Student: The target is a DUF2577 domain-containing protein from Bacillales.

Target sequence: MLDIIKKASLGAVSNTNPVAFSYGQVTGAEPLQIQVDQRFVLSGSALVLPEAVTECRIELDGRQLLIRRGLEPGDRVLLLRMQGGQSYVVLDRLVDL

Starting binder: SPEIEQARREFQQIMRMLTEAFPEVVEQEPNKSPARLAKLTRLREKVKIMFFLLFIARVRRLQ

Computed backbone of the complex, before any changes:
């Protein structure tokens, strides 16, 4: 997280590709691929994936329980673009309501 | 200290950018239901808290 702040701060100071919000849609899960505004696809080191949007399973009485599913194709996410547009943090999954 | 002052200016600039950019992303929301907009507002606040905590951590390292 500190690296993200440092990169965002440098971008803001230079006025080059400043920090911004963006929407994305998951197009692949393994490996994770996220399309940004129908313009380009992010994968690999371009994505910073917080644990809160990853799959979470727990063990209870010898059974595995799925508490939270991971990102799946079709999921819509809010992204935070970092310095230079080279890194995006997946802030959360947006559900249809 | 000059280093702490620089960190403060960078933090303030990030806060200004987040404040200015978020209405634009909300405007692009295709379904403007109250629940969806409330979720986006909560995400904005989460990001602001994250940057504030990182700023505090940076200030503590510079002292």
């Amino acid at each position: 997280m500190l690296d993200i702040i440092k990169k965002a701060s440098l971008g803001a100071v230079s006025n080059t590709n400043p920090v911004a919000f963006s929407y994305g849609q998951v197009t692949g899960a393994e490996p994770l691929q996220i399309q940004v505004d129908q313009r380009f696809v992010l994968s690999g080191s371009a994505l910073v994936l917080p644990e809160a949007v990853t799959e979470c399973r727990i063990e209870l009485d010898g059974r595995q329980l799925l508490i939270r599913r991971g990102l799946e194709p079709g999921d819509r996410v809010l992204l935070l673009r970092m310095q230079g547009g080279q890194s995006y943090v997946v802030l959360d999954r947006l559900v249809d309501l | 200290s000059p280093e702490i002052e620089q960190a403060r200016r960078e933090f303030q600039q990030i806060m200004r950018m987040l404040t200015e950019a978020f209405p634009e992303v909300v405007e692009q929301e295709p379904n403007k239901s109250p629940a969806r907009l409330a979720k986006l507002t909560r995400l904005r606040e989460k990001v602001k808290i994250m940057f504030f905590l990182l700023f505090i951590a940076r200030v503590r390292r510079l002292q």

Tutor: Every structure and binding outcome here is computed, with nothing measured.

Student: What does Val25→Leu do in the binder's first helix?

Tutor: Val25 rests against target Phe21 and Tyr23, with a backbone hydrogen bond to Tyr23. The variant is predicted to bind more weakly. It has no reliable pose, but the longer side chain may fit poorly. The starting design remains the template, the best so far, on which each trial builds.

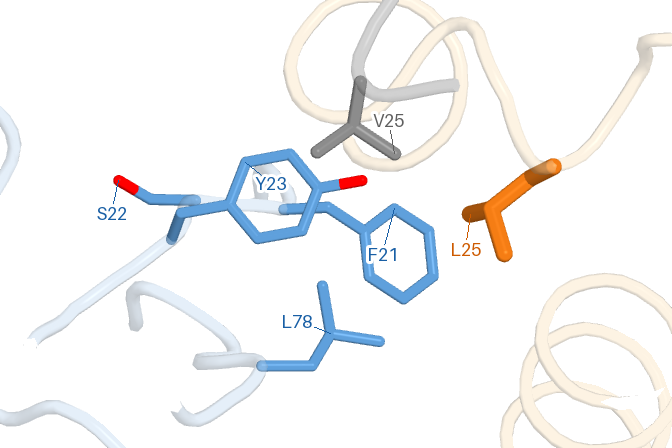
Val25→Leu overlaid on the template near target Phe21 and Tyr23, with the old side chain gray, the new one orange and target residues blue. The close-ups each come from a single predicted structure, whose polar contacts are dashed; the discussion ignores those that don't recur across predictions.

Student: And Ile14→Gln/Leu40→Tyr?

Tutor: Ile14, in the first helix, grazes target Ile5 and Ala8, while Leu40, in the second, sits against target Tyr23, Leu78 and Leu94. Predicted binding is reduced, and the binder's placement is uncertain. Tyrosine may crowd that hydrophobic patch, though either substitution could be responsible.

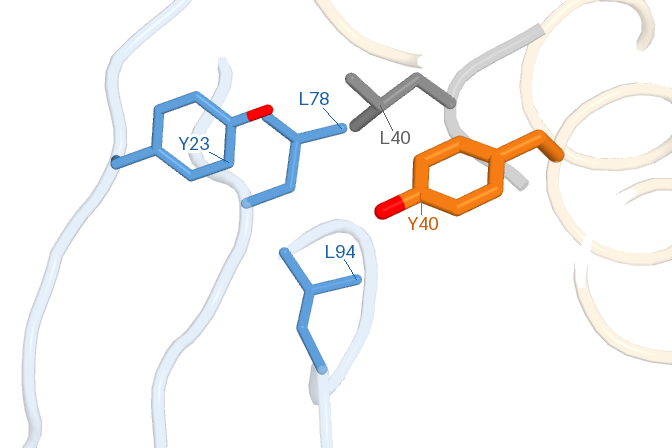
Leu40→Tyr with target Tyr23, Leu78 and Leu94.

Student: What about Phe51→Trp?

Tutor: Phe51, in the second helix, contacts target Ile5, Ala8 and Leu80. This is a poorer predicted binder. Its contacts cannot be assigned, but the double ring may be too bulky.

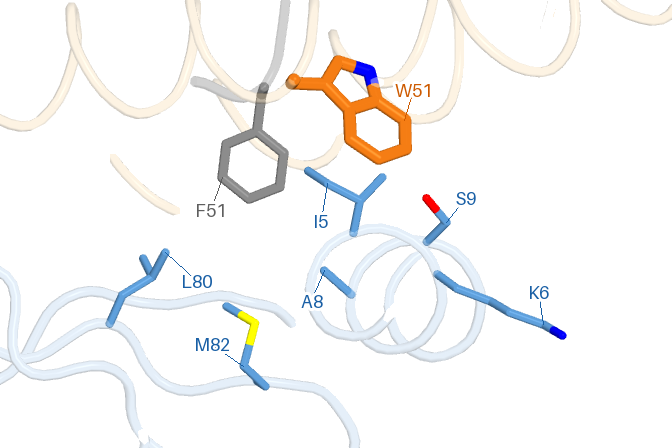
Phe51→Trp overlaid on the template near target Ile5, Ala8 and Leu80.

Student: How does Glu29→Arg fare?

Tutor: Glu29, in the binder's loop, hydrogen-bonds to target Tyr23 and forms a salt bridge with target Arg76. The modelled interaction gets weaker, with no dependable pose. Reversing the charge probably turns attraction to Arg76 into repulsion.

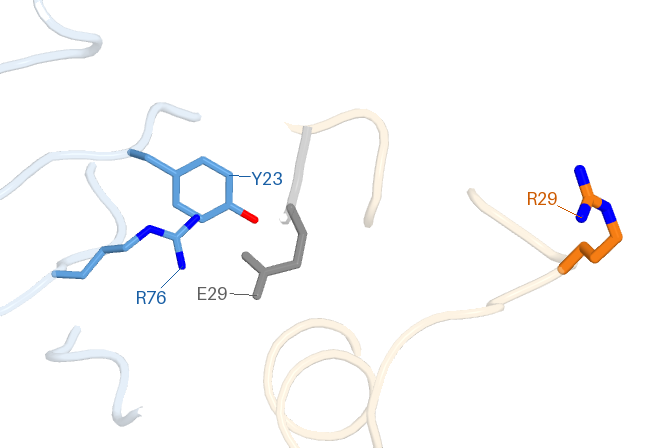
Glu29→Arg overlaid on the template near target Tyr23 and Arg76.

Student: And Lys46→Ala, in the second helix?

Tutor: Lys46 only brushes target Leu91. The substitution is predicted to destabilize the complex, and no clear arrangement emerges. So faint a contact does not explain the loss.

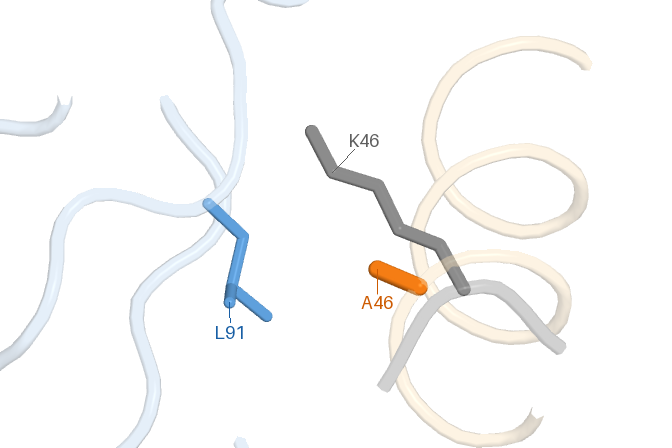
Lys46→Ala overlaid on the template near target Leu91.

Student: What happens with Val25→Trp?

Tutor: This again replaces the valine lying on target Phe21 and Tyr23. Predicted binding is reduced, leaving the pose in doubt. Since leucine and tryptophan both lose to valine, the site seems to prefer a compact side chain.

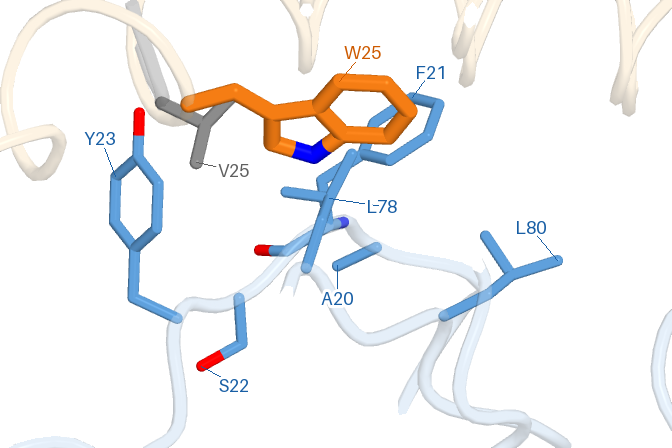
Val25→Trp overlaid on the template near target Phe21, Tyr23 and Leu78.

Student: And Arg58→Ile?

Tutor: Arg58, late in the second helix, has no consistent partner on the target. The variant is a poorer predicted binder and cannot be placed reliably. The contacts offer no explanation.

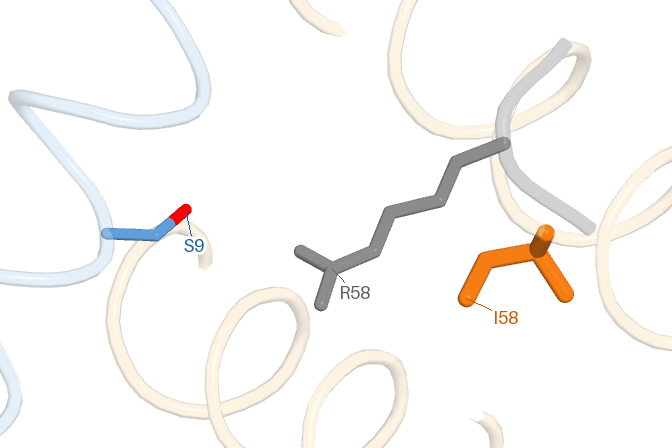
Arg58→Ile overlaid on the template near target Ser9.

Student: What does Lys39→Gln do?

Tutor: Lys39, in the second helix, lies against target Asp92 and Leu94, forming a salt bridge with Asp92. The variant is predicted to bind far more tightly and becomes the template. Gln39 hydrogen-bonds to target Asp92 and the backbone of Arg93. Elsewhere, binder Leu43 gains target Leu91 and binder Phe51 gains target Met82, while some contacts lapse, including binder Glu29's bond to target Tyr23. An amide can both donate and accept hydrogen bonds, which may suit this stretch of strand better than a charge does.

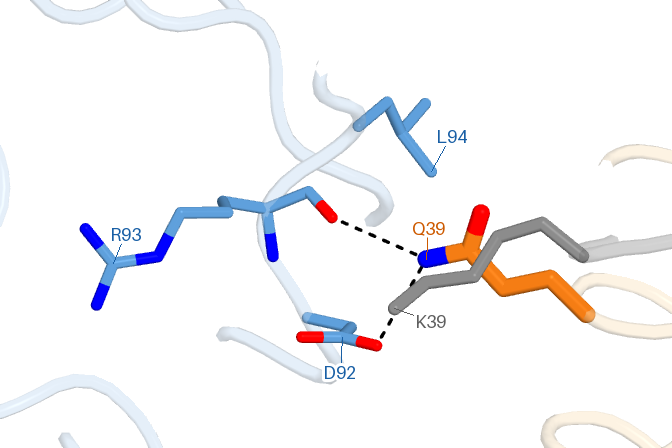
Lys39→Gln with target Asp92, Arg93 and Leu94.

Student: How about Val47→Phe?

Tutor: Val47, in the second helix, nestles against target Leu80 and Leu91. The modelled interaction gets much weaker, with no trustworthy pose. There is probably too little room for a ring beside those leucines.

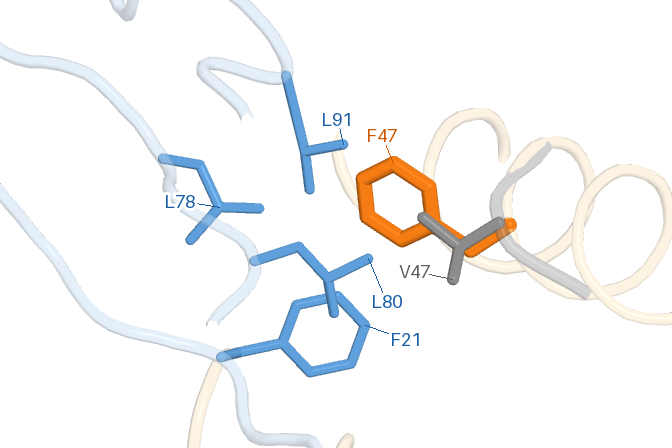
Val47→Phe overlaid on the template near target Phe21, Leu80 and Leu91.

Student: And Arg36→Glu?

Tutor: Arg36, early in the second helix, touches target Leu94, hydrogen-bonds to the Val95 backbone and forms a salt bridge with Asp96, though it lies near the target's positive Arg76. Predicted binding is greatly reduced, and the pose is unresolved. Glutamate probably repels Asp96 and cannot donate that hydrogen bond, outweighing any relief near Arg76.

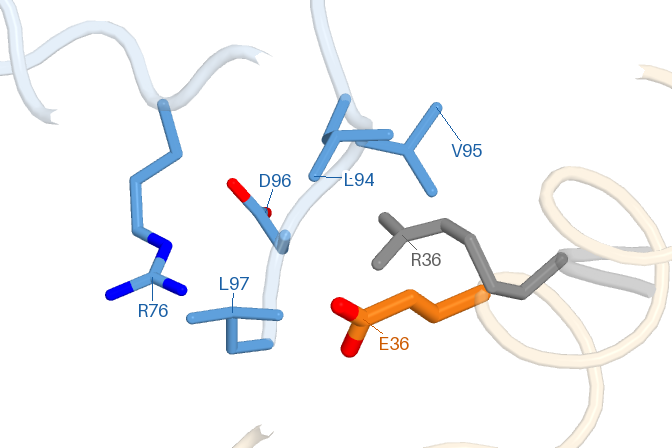
Arg36→Glu with target Arg76, Leu94, Val95 and Asp96.

Student: What does Glu29→Arg do on this template?

Tutor: Here Glu29 pairs with target Arg76 but also sits near the target's negative Asp96. The variant is predicted to bind far more weakly, again without a settled pose. A long, positive side chain seems unwelcome beside Arg76, even with Asp96 nearby.

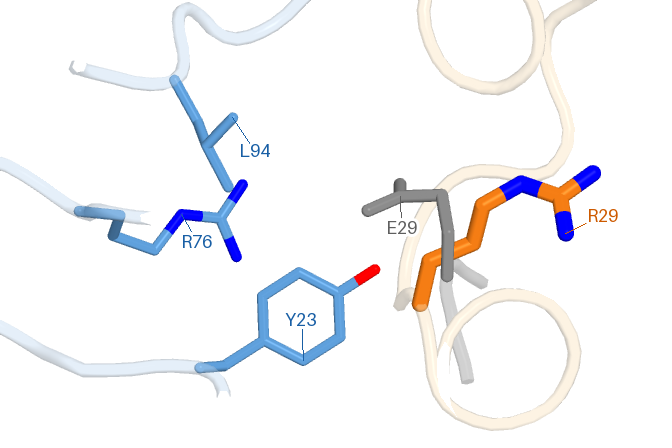
Glu29→Arg with target Tyr23, Arg76 and Leu94.

Student: And Phe51→Tyr?

Tutor: In this template, Phe51 contacts target Val19, Leu80 and Met82. Predicted binding is improved, so Tyr51 is carried forward. It keeps only the Val19 contact, which leaves the gain unexplained. Perhaps a single ring with a polar tip suits a partly exposed site where tryptophan is too large.

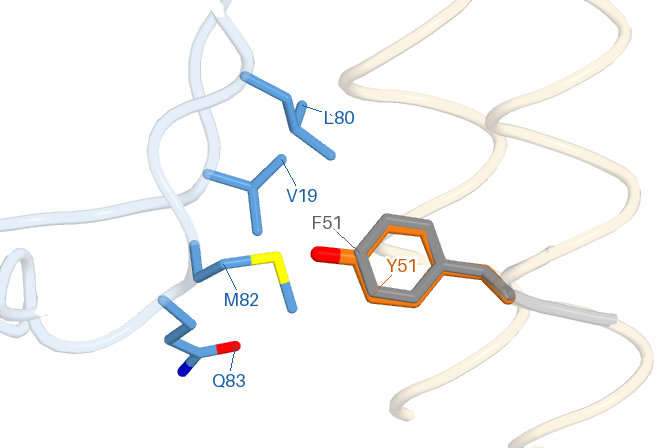
Phe51→Tyr with target Val19, Leu80 and Met82.

Student: What about Glu10→Asp?

Tutor: Glu10, in the first helix, makes no lasting contact with the target. Predicted binding is essentially unchanged, and the template stays. Binder Asp10 and Gln13 now touch target Val13, while binder Met50 and Tyr51 reach target Leu2 and Ile5, respectively. These added contacts apparently contribute little.

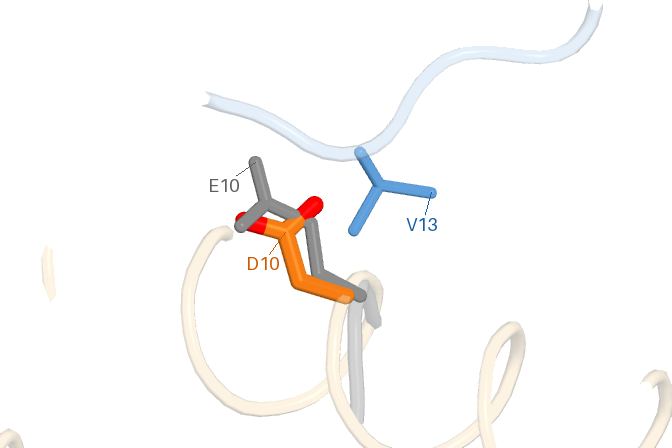
Glu10→Asp near target Val13, with the template overlaid on the new pose.

Student: How does Arg36→Met/Leu43→Ala fare?

Tutor: Arg36 engages target Leu94, Val95 and Asp96, and Leu43, further along the same helix, meets target Leu78, Leu91 and Asp92. The pair is predicted to destabilize the complex. Met36 touches Leu94 and Val95 without the salt bridge or hydrogen bond, and Ala43 scarcely reaches Leu78. Lost polar bonds, lost packing or both could be the cause.

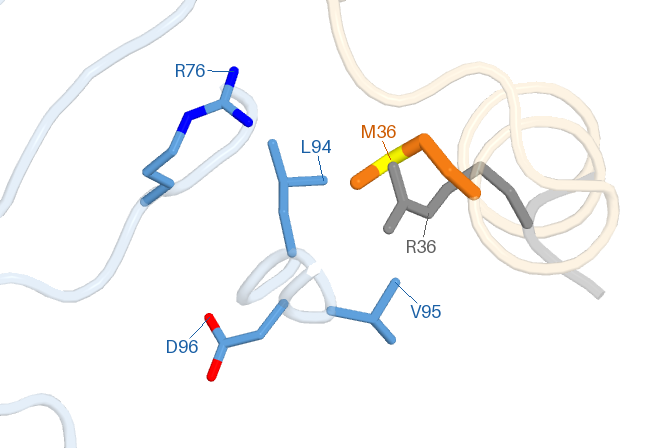
Arg36→Met with target Arg76, Leu94, Val95 and Asp96.

Student: And Ala21→Ser?

Tutor: The binder's Ala21, in the first helix, just skims the target's Phe21. The modelled interaction gets stronger, and Ser21 joins the template. It lies against target Ala20 and hydrogen-bonds to the Phe21 backbone. Binder Phe22 and Val47 also regain target Phe21, and binder Glu29 bonds to target Tyr23 again. The small hydroxyl probably anchors the helix to this strand.

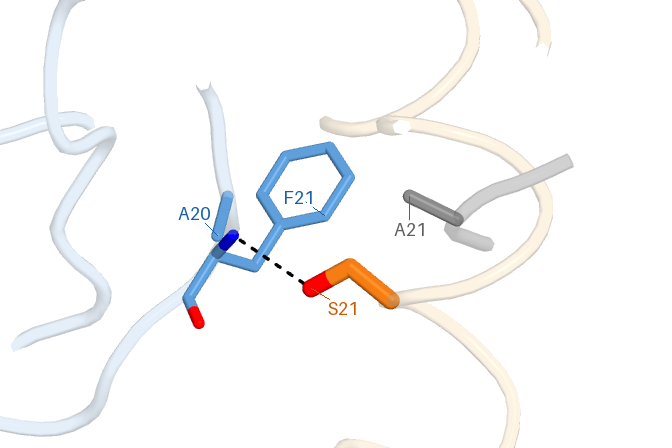
Ala21→Ser with target Ala20 and Phe21.

Student: What about Ser21→Met?

Tutor: Ser21 touches target Ala20 and bonds to the backbone of target Phe21. Methionine gives a poorer predicted binder, so serine stays. Met21 touches both residues but lacks the hydrogen bond, and binder Phe22 loses target Phe21. With alanine and methionine both behind serine, the bond appears to matter more than bulk.

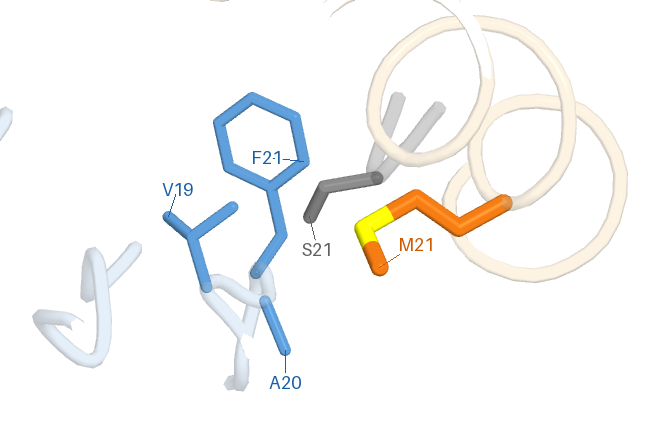
Ser21→Met with target Val19, Ala20 and Phe21.

Student: What does Glu10→Asp do with Ser21 in place?

Tutor: Glu10 still lacks a regular target partner. Predicted binding stays about the same, and the template keeps glutamate. Asp10 again touches target Val13, seemingly to little effect.

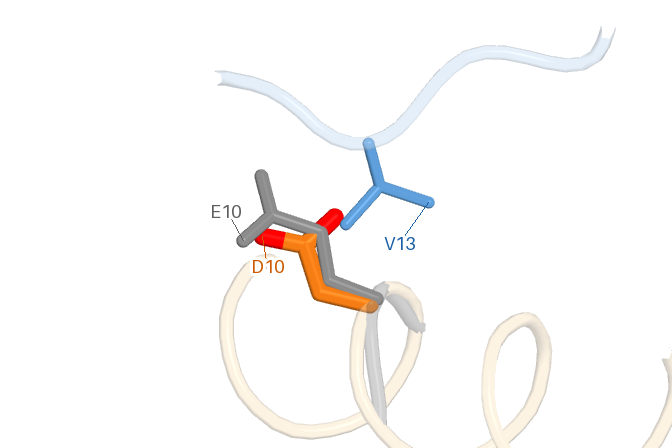
Glu10→Asp beside target Val13, with the template overlaid on the new pose.

Student: And Leu18→Gly?

Tutor: Leu18, in the first helix, presses against target Val19 and Phe21. The variant is predicted to bind much more weakly. Gly18 holds no stable contact with the target. Removing the side chain probably leaves a gap in the hydrophobic interface, and glycine may also loosen the helix.

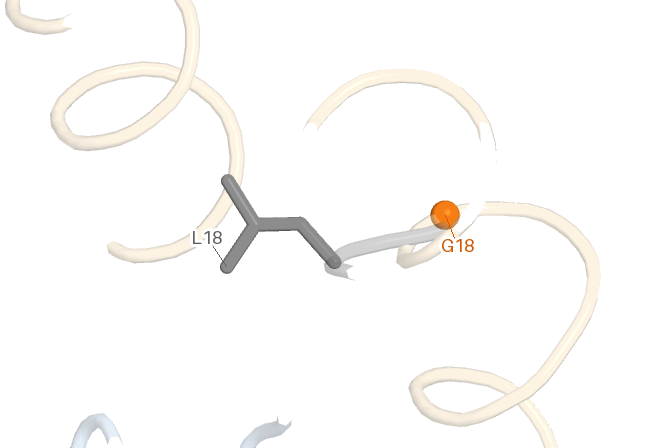
Leu18→Gly with the template overlaid on the new pose and no target residue close enough to draw.

Student: What happens with Met17→Asn/Glu29→Asp?

Tutor: Met17, in the first helix, touches target Ser14, Pro18 and Val19. Glu29 bonds to target Tyr23 and pairs with Arg76, close to Asp96. Together the substitutions are predicted to stabilize the complex, and both are kept. Asn17 retains Pro18 and Val19. Asp29 rests on Tyr23 and still bonds to it, but no longer pairs with Arg76 or approaches Asp96. Binder Arg36 is no longer close to target Arg76, and binder Gln39 loses its bond to target Asp92. Less repulsion between like charges may help, but neither substitution can be credited alone.

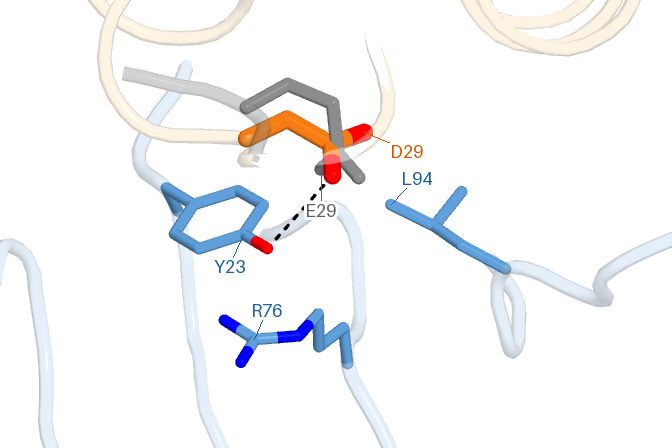
Glu29→Asp near target Tyr23, Arg76 and Leu94, with the template overlaid on the new pose.

Student: Which design is best overall?

Tutor: The one carrying Met17→Asn/Ala21→Ser/Glu29→Asp/Lys39→Gln/Phe51→Tyr. It is predicted to bind far more tightly than the start, and its interface is modelled with confidence.

Its sequence: SPEIEQARREFQQIMRNLTESFPEVVEQDPNKSPARLAQLTRLREKVKIMYFLLFIARVRRLQ

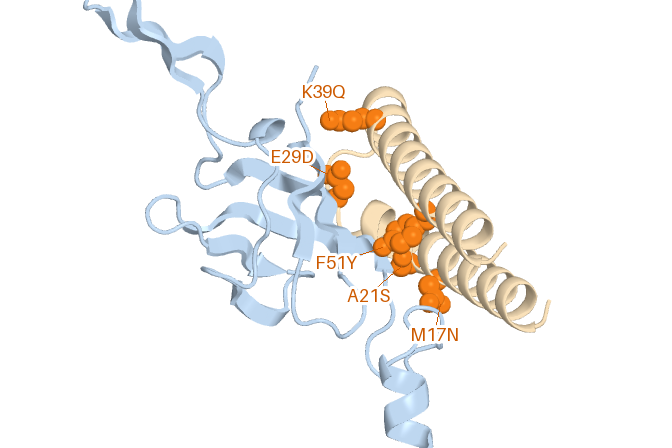
The whole complex, with the target pale blue, the binder pale orange and side chains that differ from the start as orange spheres.

Student: So what does this target want from a binder?

Tutor: The predictions favor closely fitted hydrophobic side chains over the target's Phe21, Tyr23, Leu78, Leu80, Leu91 and Leu94. Binder Leu18, Val25, Leu40, Leu43 and Val47 supply much of that cover, although positions 40 and 43 change only in paired trials.

Around that core, they favor side chains that hydrogen-bond to the target's backbone: binder Ser21 to Phe21, Gln39 to Arg93 and Arg36 to Val95, with Arg36 also pairing with target Asp96. They prefer tyrosine at binder position 51, beside target Val19, and Asp29 together with Asn17.

They disfavor larger side chains at binder positions 25 and 47, tryptophan at 51, methionine at 21, glycine at 18 and charge reversals at 29 or 36. They also favor keeping binder Lys46 and Arg58, for reasons the contacts do not reveal.